Mutating a helical minibinder against a Hikeshi-like protein

A phenylalanine set beside a proline in a surface loop is the landmark of this site on a Hikeshi-like domain-containing protein from Sordariales. The site also includes a leucine-bearing loop, several strand residues and a number of arginines. The binder is a 72-residue minibinder that meets it mainly through its first helix. Every structure and outcome here is predicted by computation, and none has been measured.

Target sequence: MVMYGYLLVYHERRSVPAHWAFFVTDEENGQSGRVYHAVGSPFTGYQVEVKPSYSLANTRRRYSIIFLGQIADSWRDQLSGYANNVAAPGISPSPLDPFAGQNCQNWLEAFIQKLVSEGILDSSALDTLSEAPKV

Starting binder: MKFTPEEIVRRIRALETIIGYLERLIDNEEDRGGSSSAEKIAALEKLKKIFEKMLRRFRKLAKDSGVLKRLQ

Each mutant is made from, and compared with, the best design so far, called the reference. At the outset this is the starting binder.

Mutant 1 carries E16R and R24M. Binder E16 only grazes target R14, while binder R24 lies against target E12 and H19, forms a salt bridge with E12 and hydrogen-bonds to the backbone of target P17. The mutant ranks about level with the reference and is not kept. R16 brushes target S15, and M24 still lies against E12 and H19 without the polar bonds. This suggests that a positive charge at 24 is dispensable, though the two mutations could offset each other.

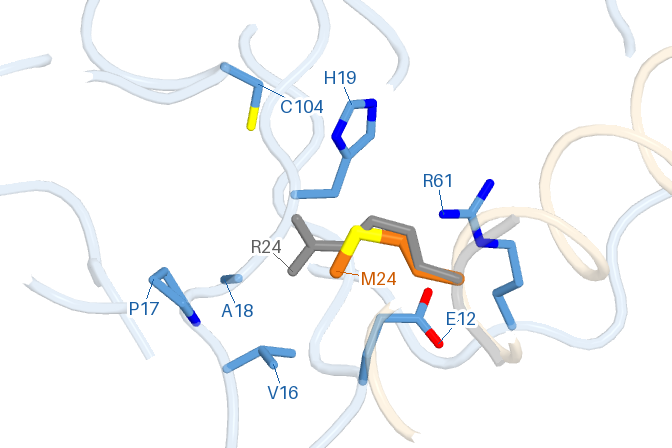
R24M, with the old side chain in gray, the new one in orange and target residues, including E12, P17 and H19, in blue. Throughout, dashed lines are the polar contacts of just the one model drawn; the description keeps to bonds found in a majority of the models.

Mutant 2 pairs I19L with Y21L. Binder I19 just reaches target R14, and Y21 rests on target V16, S41 and P42. The ranking hardly moves, so the reference stays. L19 settles against R14, while L21 contacts target V16, P42, F43 and P98. Leucine can probably stand in for the ring because this patch is largely nonpolar.

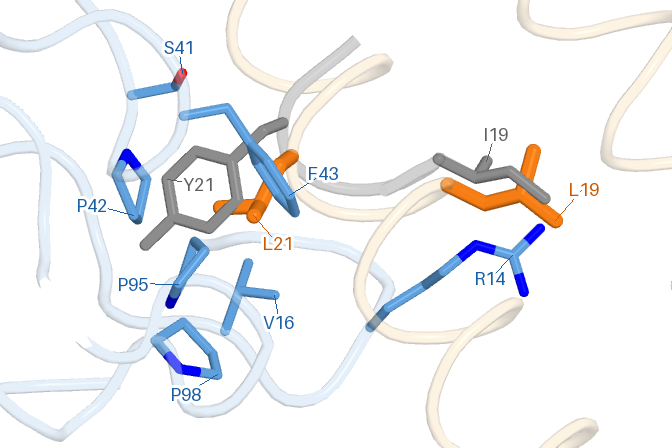
Y21L and I19L, shown with target R14, V16, P42, F43 and P98.

Mutant 3 introduces A14P and E16H. Binder A14 sits against target L96, and E16 is at the fringe of target R14. This pair ranks much like the reference and is set aside. P14 keeps the L96 contact, and H16 hydrogen-bonds to R14. Proline usually strains a helix, but no net cost is evident here.

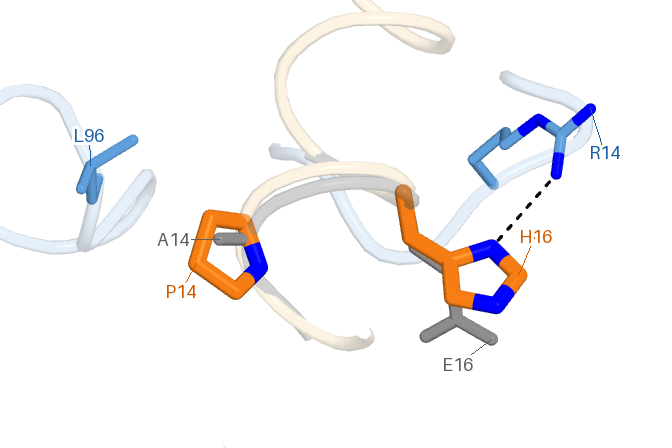
A14P and E16H beside target L96 and R14.

Mutant 4 is L55Y, in the binder's second helix, where the leucine has no consistent contact with the target. It ranks neither clearly higher nor lower, and leucine stays. The tyrosine only skims target R14, so the position seems too peripheral for a larger side chain to add much.

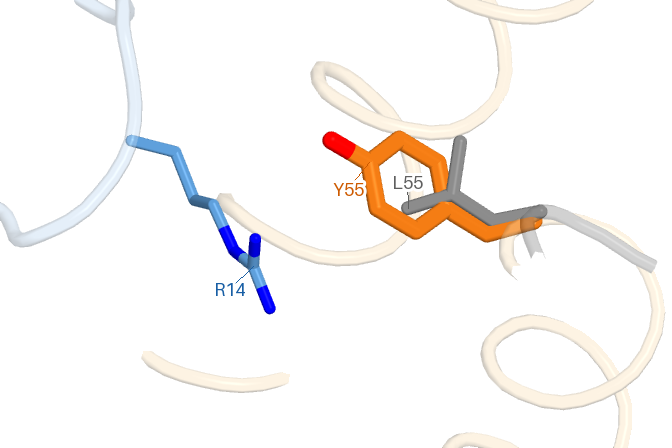
L55Y, shown with target R14.

Mutant 5 is D31Y. Binder D31 nestles against target Y54 and T59, hydrogen-bonds to both and forms a salt bridge with target R61. The mutant ranks far lower and is discarded. The prediction cannot place it reliably, so there are no new contacts to read. A likely explanation is that a bulky, neutral ring cannot replace a small carboxylate among these polar partners.

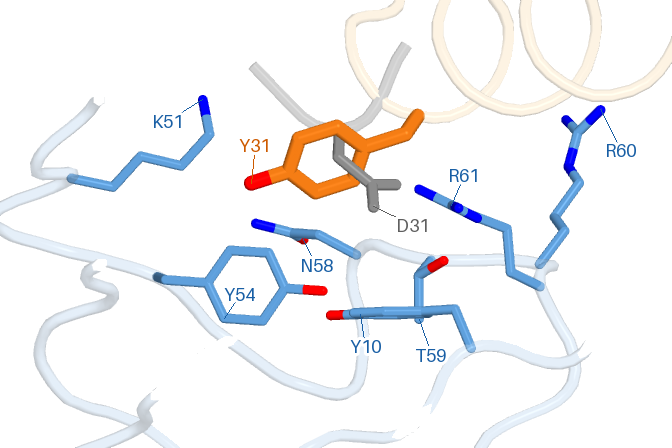
D31Y among target residues including K51, Y54, T59 and R61.

Mutant 6, E30W, replaces a binder glutamate that scarcely reaches target R60. Its rank is essentially unchanged, and the reference stands. The indole lies against R60, but the salt bridge between binder R32 and target E49 disappears. The added contact may be too marginal to count, or may be cancelled by that loss.

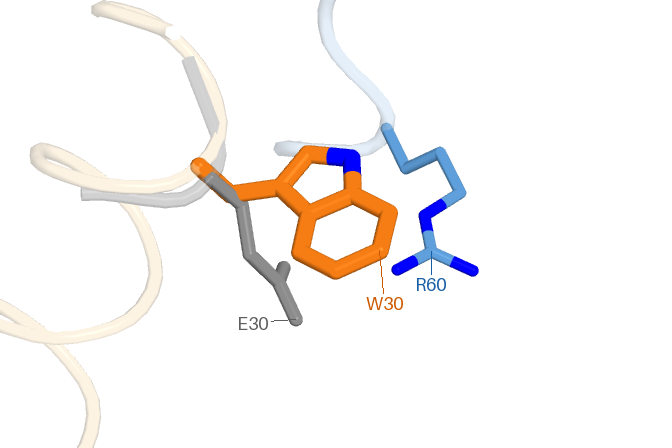
E30W next to target R60.

Mutant 7 combines R24T and L25H. Binder R24 engages target E12, H19 and the P17 backbone, and L25 covers target G40. The combination ranks lower and is dropped. T24 makes only glancing contact with target V16, H19 and R61, and H25 finds no steady partner. Threonine is probably too short, and histidine may suit the flat surface at a glycine less well than leucine, but their effects cannot be separated.

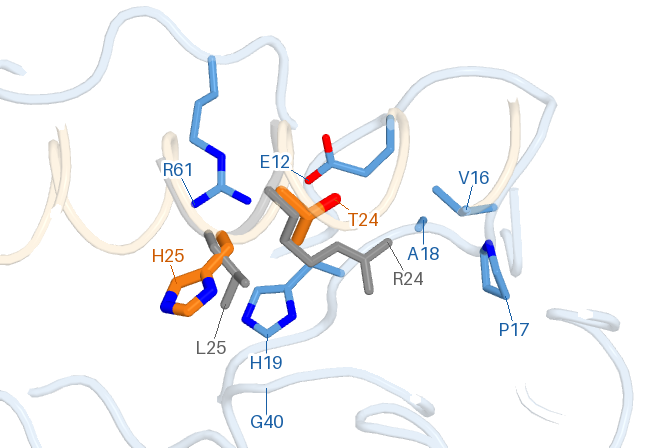
R24T and L25H with target E12, P17, H19, G40 and R61.

Mutant 8 is D27W. Binder D27 forms a salt bridge with target R13 and touches R61, but also sits near the like charge of target E12. The mutant ranks on a par with the reference and is not adopted. W27 lies against E12 and R61. Relief of the repulsion may be balanced by the loss of salt bridges, both here and at binder E23 and R32.

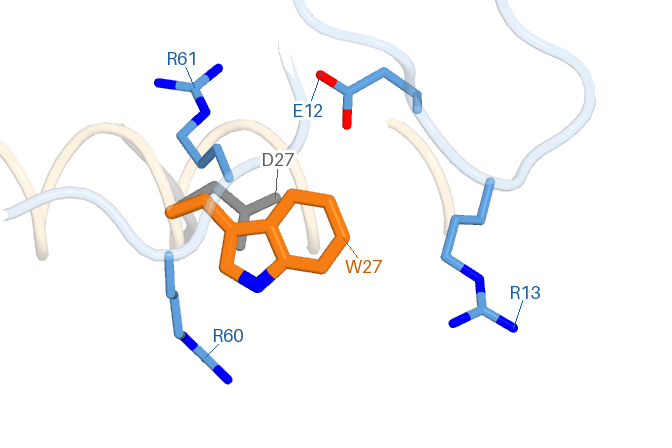
D27W with target E12, R13, R60 and R61.

Mutant 9, G20W, puts a large side chain where the binder's glycine makes only faint contact with target R14. No real change in rank follows, and glycine stays. W20 hydrogen-bonds to target E12 and spreads over E12, R14 and V16. Meanwhile binder T17, I18 and Y21 lose touch with target P98, L96 and V16, respectively, so the tryptophan appears to trade old contacts for new.

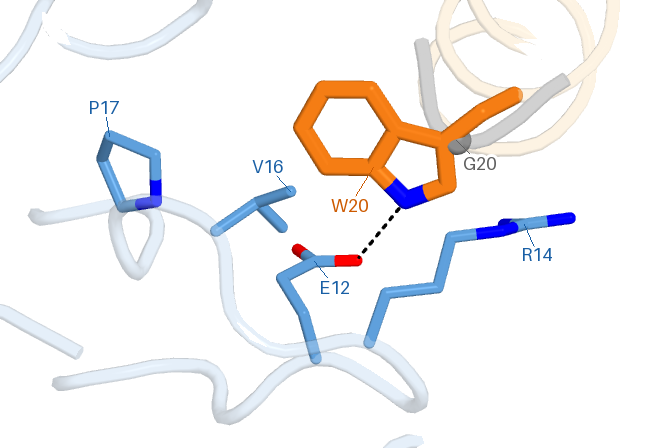
G20W with target E12, R14, V16 and P17.

Mutant 10 is I19W, at the binder isoleucine that just reaches target R14. It ranks lower and is left behind. W19 leans on target R13, while the salt bridges from binder E23 to target R14 and from binder D27 to target R13 are lost. Since leucine is tolerated here in mutant 2, the larger indole may disturb this arginine-bearing loop. Mutant 1 loses the same bridges without a net penalty, however, so they are not a full explanation.

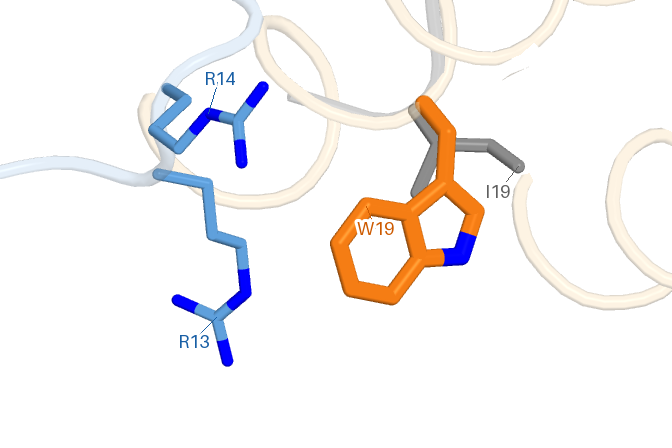
I19W beside target R13 and R14.

Mutant 11 carries E16D and Y21S. Binder E16 grazes target R14, and Y21 covers target V16, S41 and P42. Together they rank lower, and neither is kept. D16 gains a salt bridge with R14, but S21 gives up the tyrosine's contacts and rests only on target F43. Position 16 has accepted other residues, so lost nonpolar bulk at 21 is the likelier cause, although it is not tested alone.

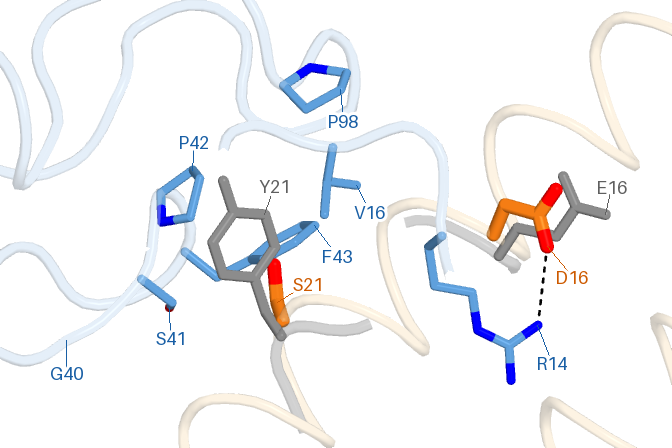
Y21S and E16D with target R14, V16, S41, P42 and F43.

Mutant 12 is N28K. Binder N28 sits on target V39 and hydrogen-bonds to target E49 and K51. The lysine version ranks far lower and is rejected, with no dependable model of the complex. An amide can both donate and accept hydrogen bonds, which suits a place between an acid and a base. Lysine is longer, only donates, and plausibly brings its charge too near K51.

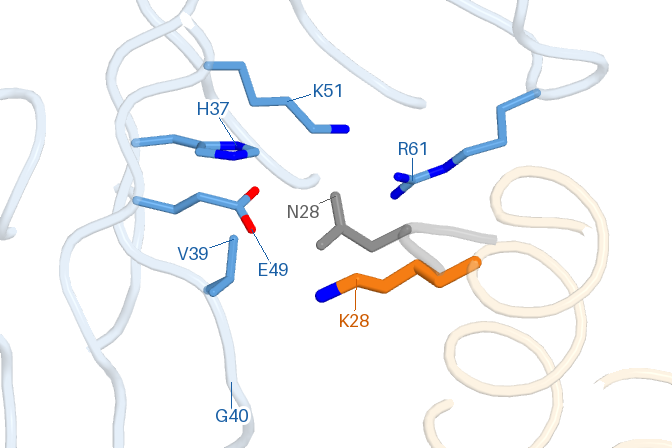
N28K among target H37, V39, E49, K51 and R61.

Mutant 13 joins A14Q to D31Y. Binder A14 touches target L96, and D31 bonds to target Y54, T59 and R61. The result ranks far lower, leaving the reference in place, and its position on the target is too uncertain to interpret. D31Y alone produces a large drop, so little can be learned about glutamine at 14.

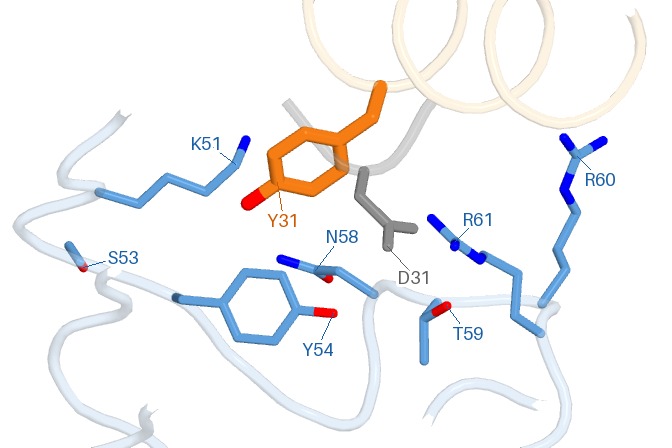
D31Y in mutant 13, with target Y54, N58, T59 and R61.

Mutant 14 combines T17I and D27G. Binder T17 rests on target L96 and P98, while D27 pairs with target R13, touches R61 and lies close to E12. This mutant ranks higher and becomes the reference, carrying both mutations forward. I17 keeps L96 and P98 and adds target S15 and F43, G27 only brushes R61, and binder E16 gains a backbone hydrogen bond with S15. Isoleucine probably suits the nonpolar patch better than threonine, and glycine removes a negative charge near E12. Either or both could account for the gain.

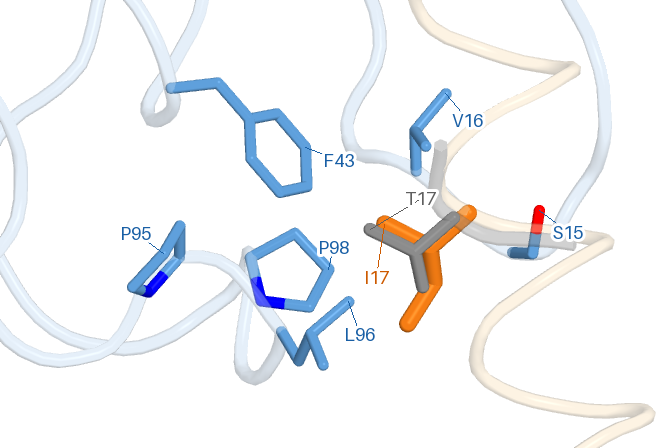
T17I with target S15, V16, F43, L96 and P98.

Mutant 15 carries G27D and D31L. In the new reference, binder G27 is in slight contact with target R61, and D31 retains its bonds to target Y54, T59 and R61. It ranks far lower and is discarded. The restored D27 forms salt bridges with target R13 and R61, whereas L31 touches target Y54 and N58 without polar bonds. Losing the carboxylate at 31 probably matters most, as D31Y suggests, but the reversal at 27 may contribute.

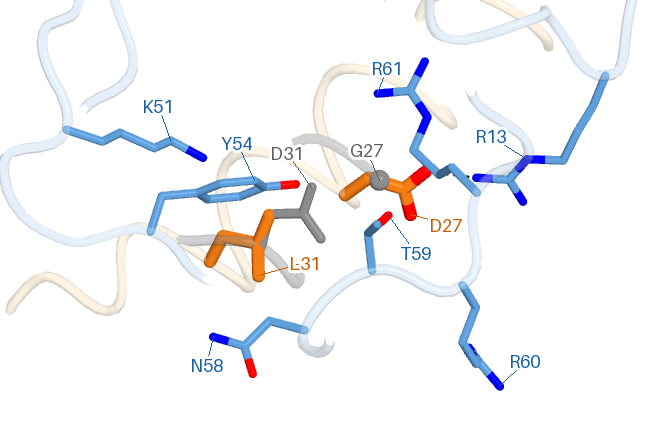
D31L and G27D with target R13, Y54, N58, T59 and R61.

Mutant 16 is R24Y. Binder R24 still engages target E12, H19 and the P17 backbone, and now also lies near the positive charge of target R61. Tyrosine ranks lower and is not retained. It lies against E12 and H19 and hydrogen-bonds to H19 and the backbone of target G40, but the P17 bond is gone, as is the bond from binder N28 to target E49. The rigid ring may fit this space less well than a flexible chain, despite its new bonds.

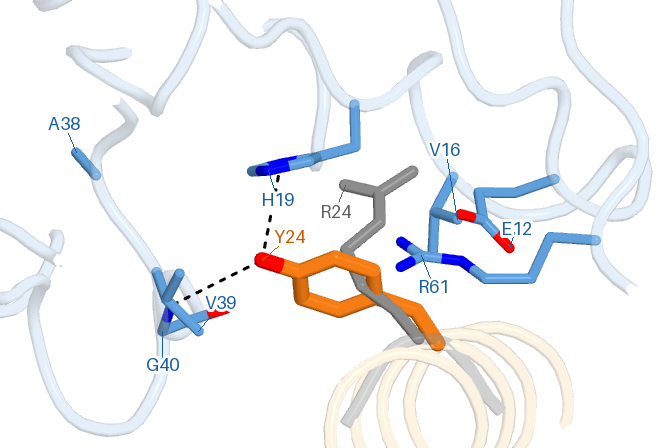
R24Y with target E12, H19, G40 and R61.

Mutant 17 is R24Q, replacing the same binder arginine, with its salt bridge to target E12, its contacts with H19 and P17 and its proximity to R61. Glutamine ranks higher, and this mutant becomes the reference. Q24 stays against E12 and keeps the hydrogen bond to the P17 backbone. Binder I17 exchanges target S15 and F43 for V16, binder Y21 picks up F43, and binder N28 gains target H19 while losing its bond to E49. A neutral, flexible amide probably preserves the useful backbone bond while avoiding repulsion from R61.

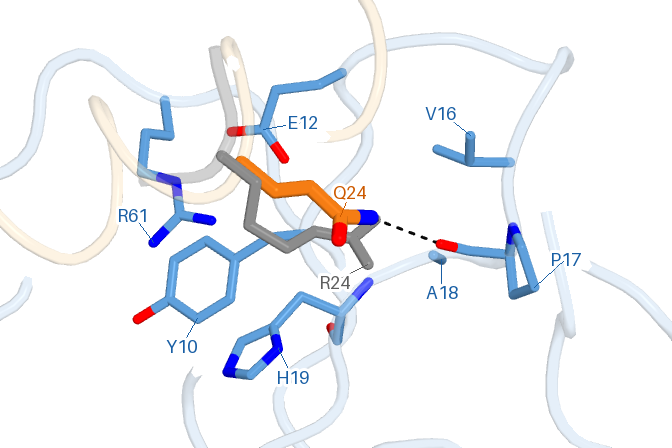
R24Q with target E12, P17, H19 and R61.

Mutant 17 is the best design overall. It carries T17I, R24Q and D27G, ranks far higher than the starting binder and has a confidently predicted interface.

Final binder: MKFTPEEIVRRIRALEIIIGYLEQLIGNEEDRGGSSSAEKIAALEKLKKIFEKMLRRFRKLAKDSGVLKRLQ

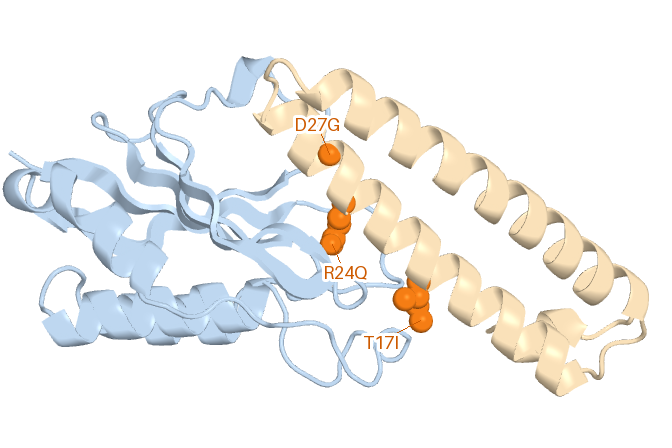
The whole final complex, with the target in pale blue, the binder in pale orange and the side chains that differ from the start as orange spheres.

Against this target, the predictions favor a helix with a nonpolar stretch followed by a polar one. In the nonpolar stretch, binder A14, I17, I18 and Y21 cover target V16, P42, F43, L96 and P98, and binder L25 lies over target G40. Isoleucine is favored at 17, at least alongside glycine at 27. Position 21 appears to need a sizeable hydrophobic side chain such as tyrosine or leucine, and leucine is the safer choice at 25, though the evidence for both comes from paired mutations.

In the polar stretch, binder position 24 does best with glutamine, which reaches the target's P17 backbone without bringing a positive charge near R61. Binder N28 and D31 look the least replaceable. In the final model the amide of N28 sits on target H19 and V39 and hydrogen-bonds to R61, while the carboxylate of D31 links target Y54, T59 and R61.

The predictions argue against lysine at binder position 28, tyrosine or leucine at 31, tryptophan at 19, and tyrosine or possibly a short side chain at 24. Large aromatics at 20, 27, 30 or 55 reach the target but bring no gain in predicted binding, so matching the chemistry of each patch appears to count for more than adding bulk.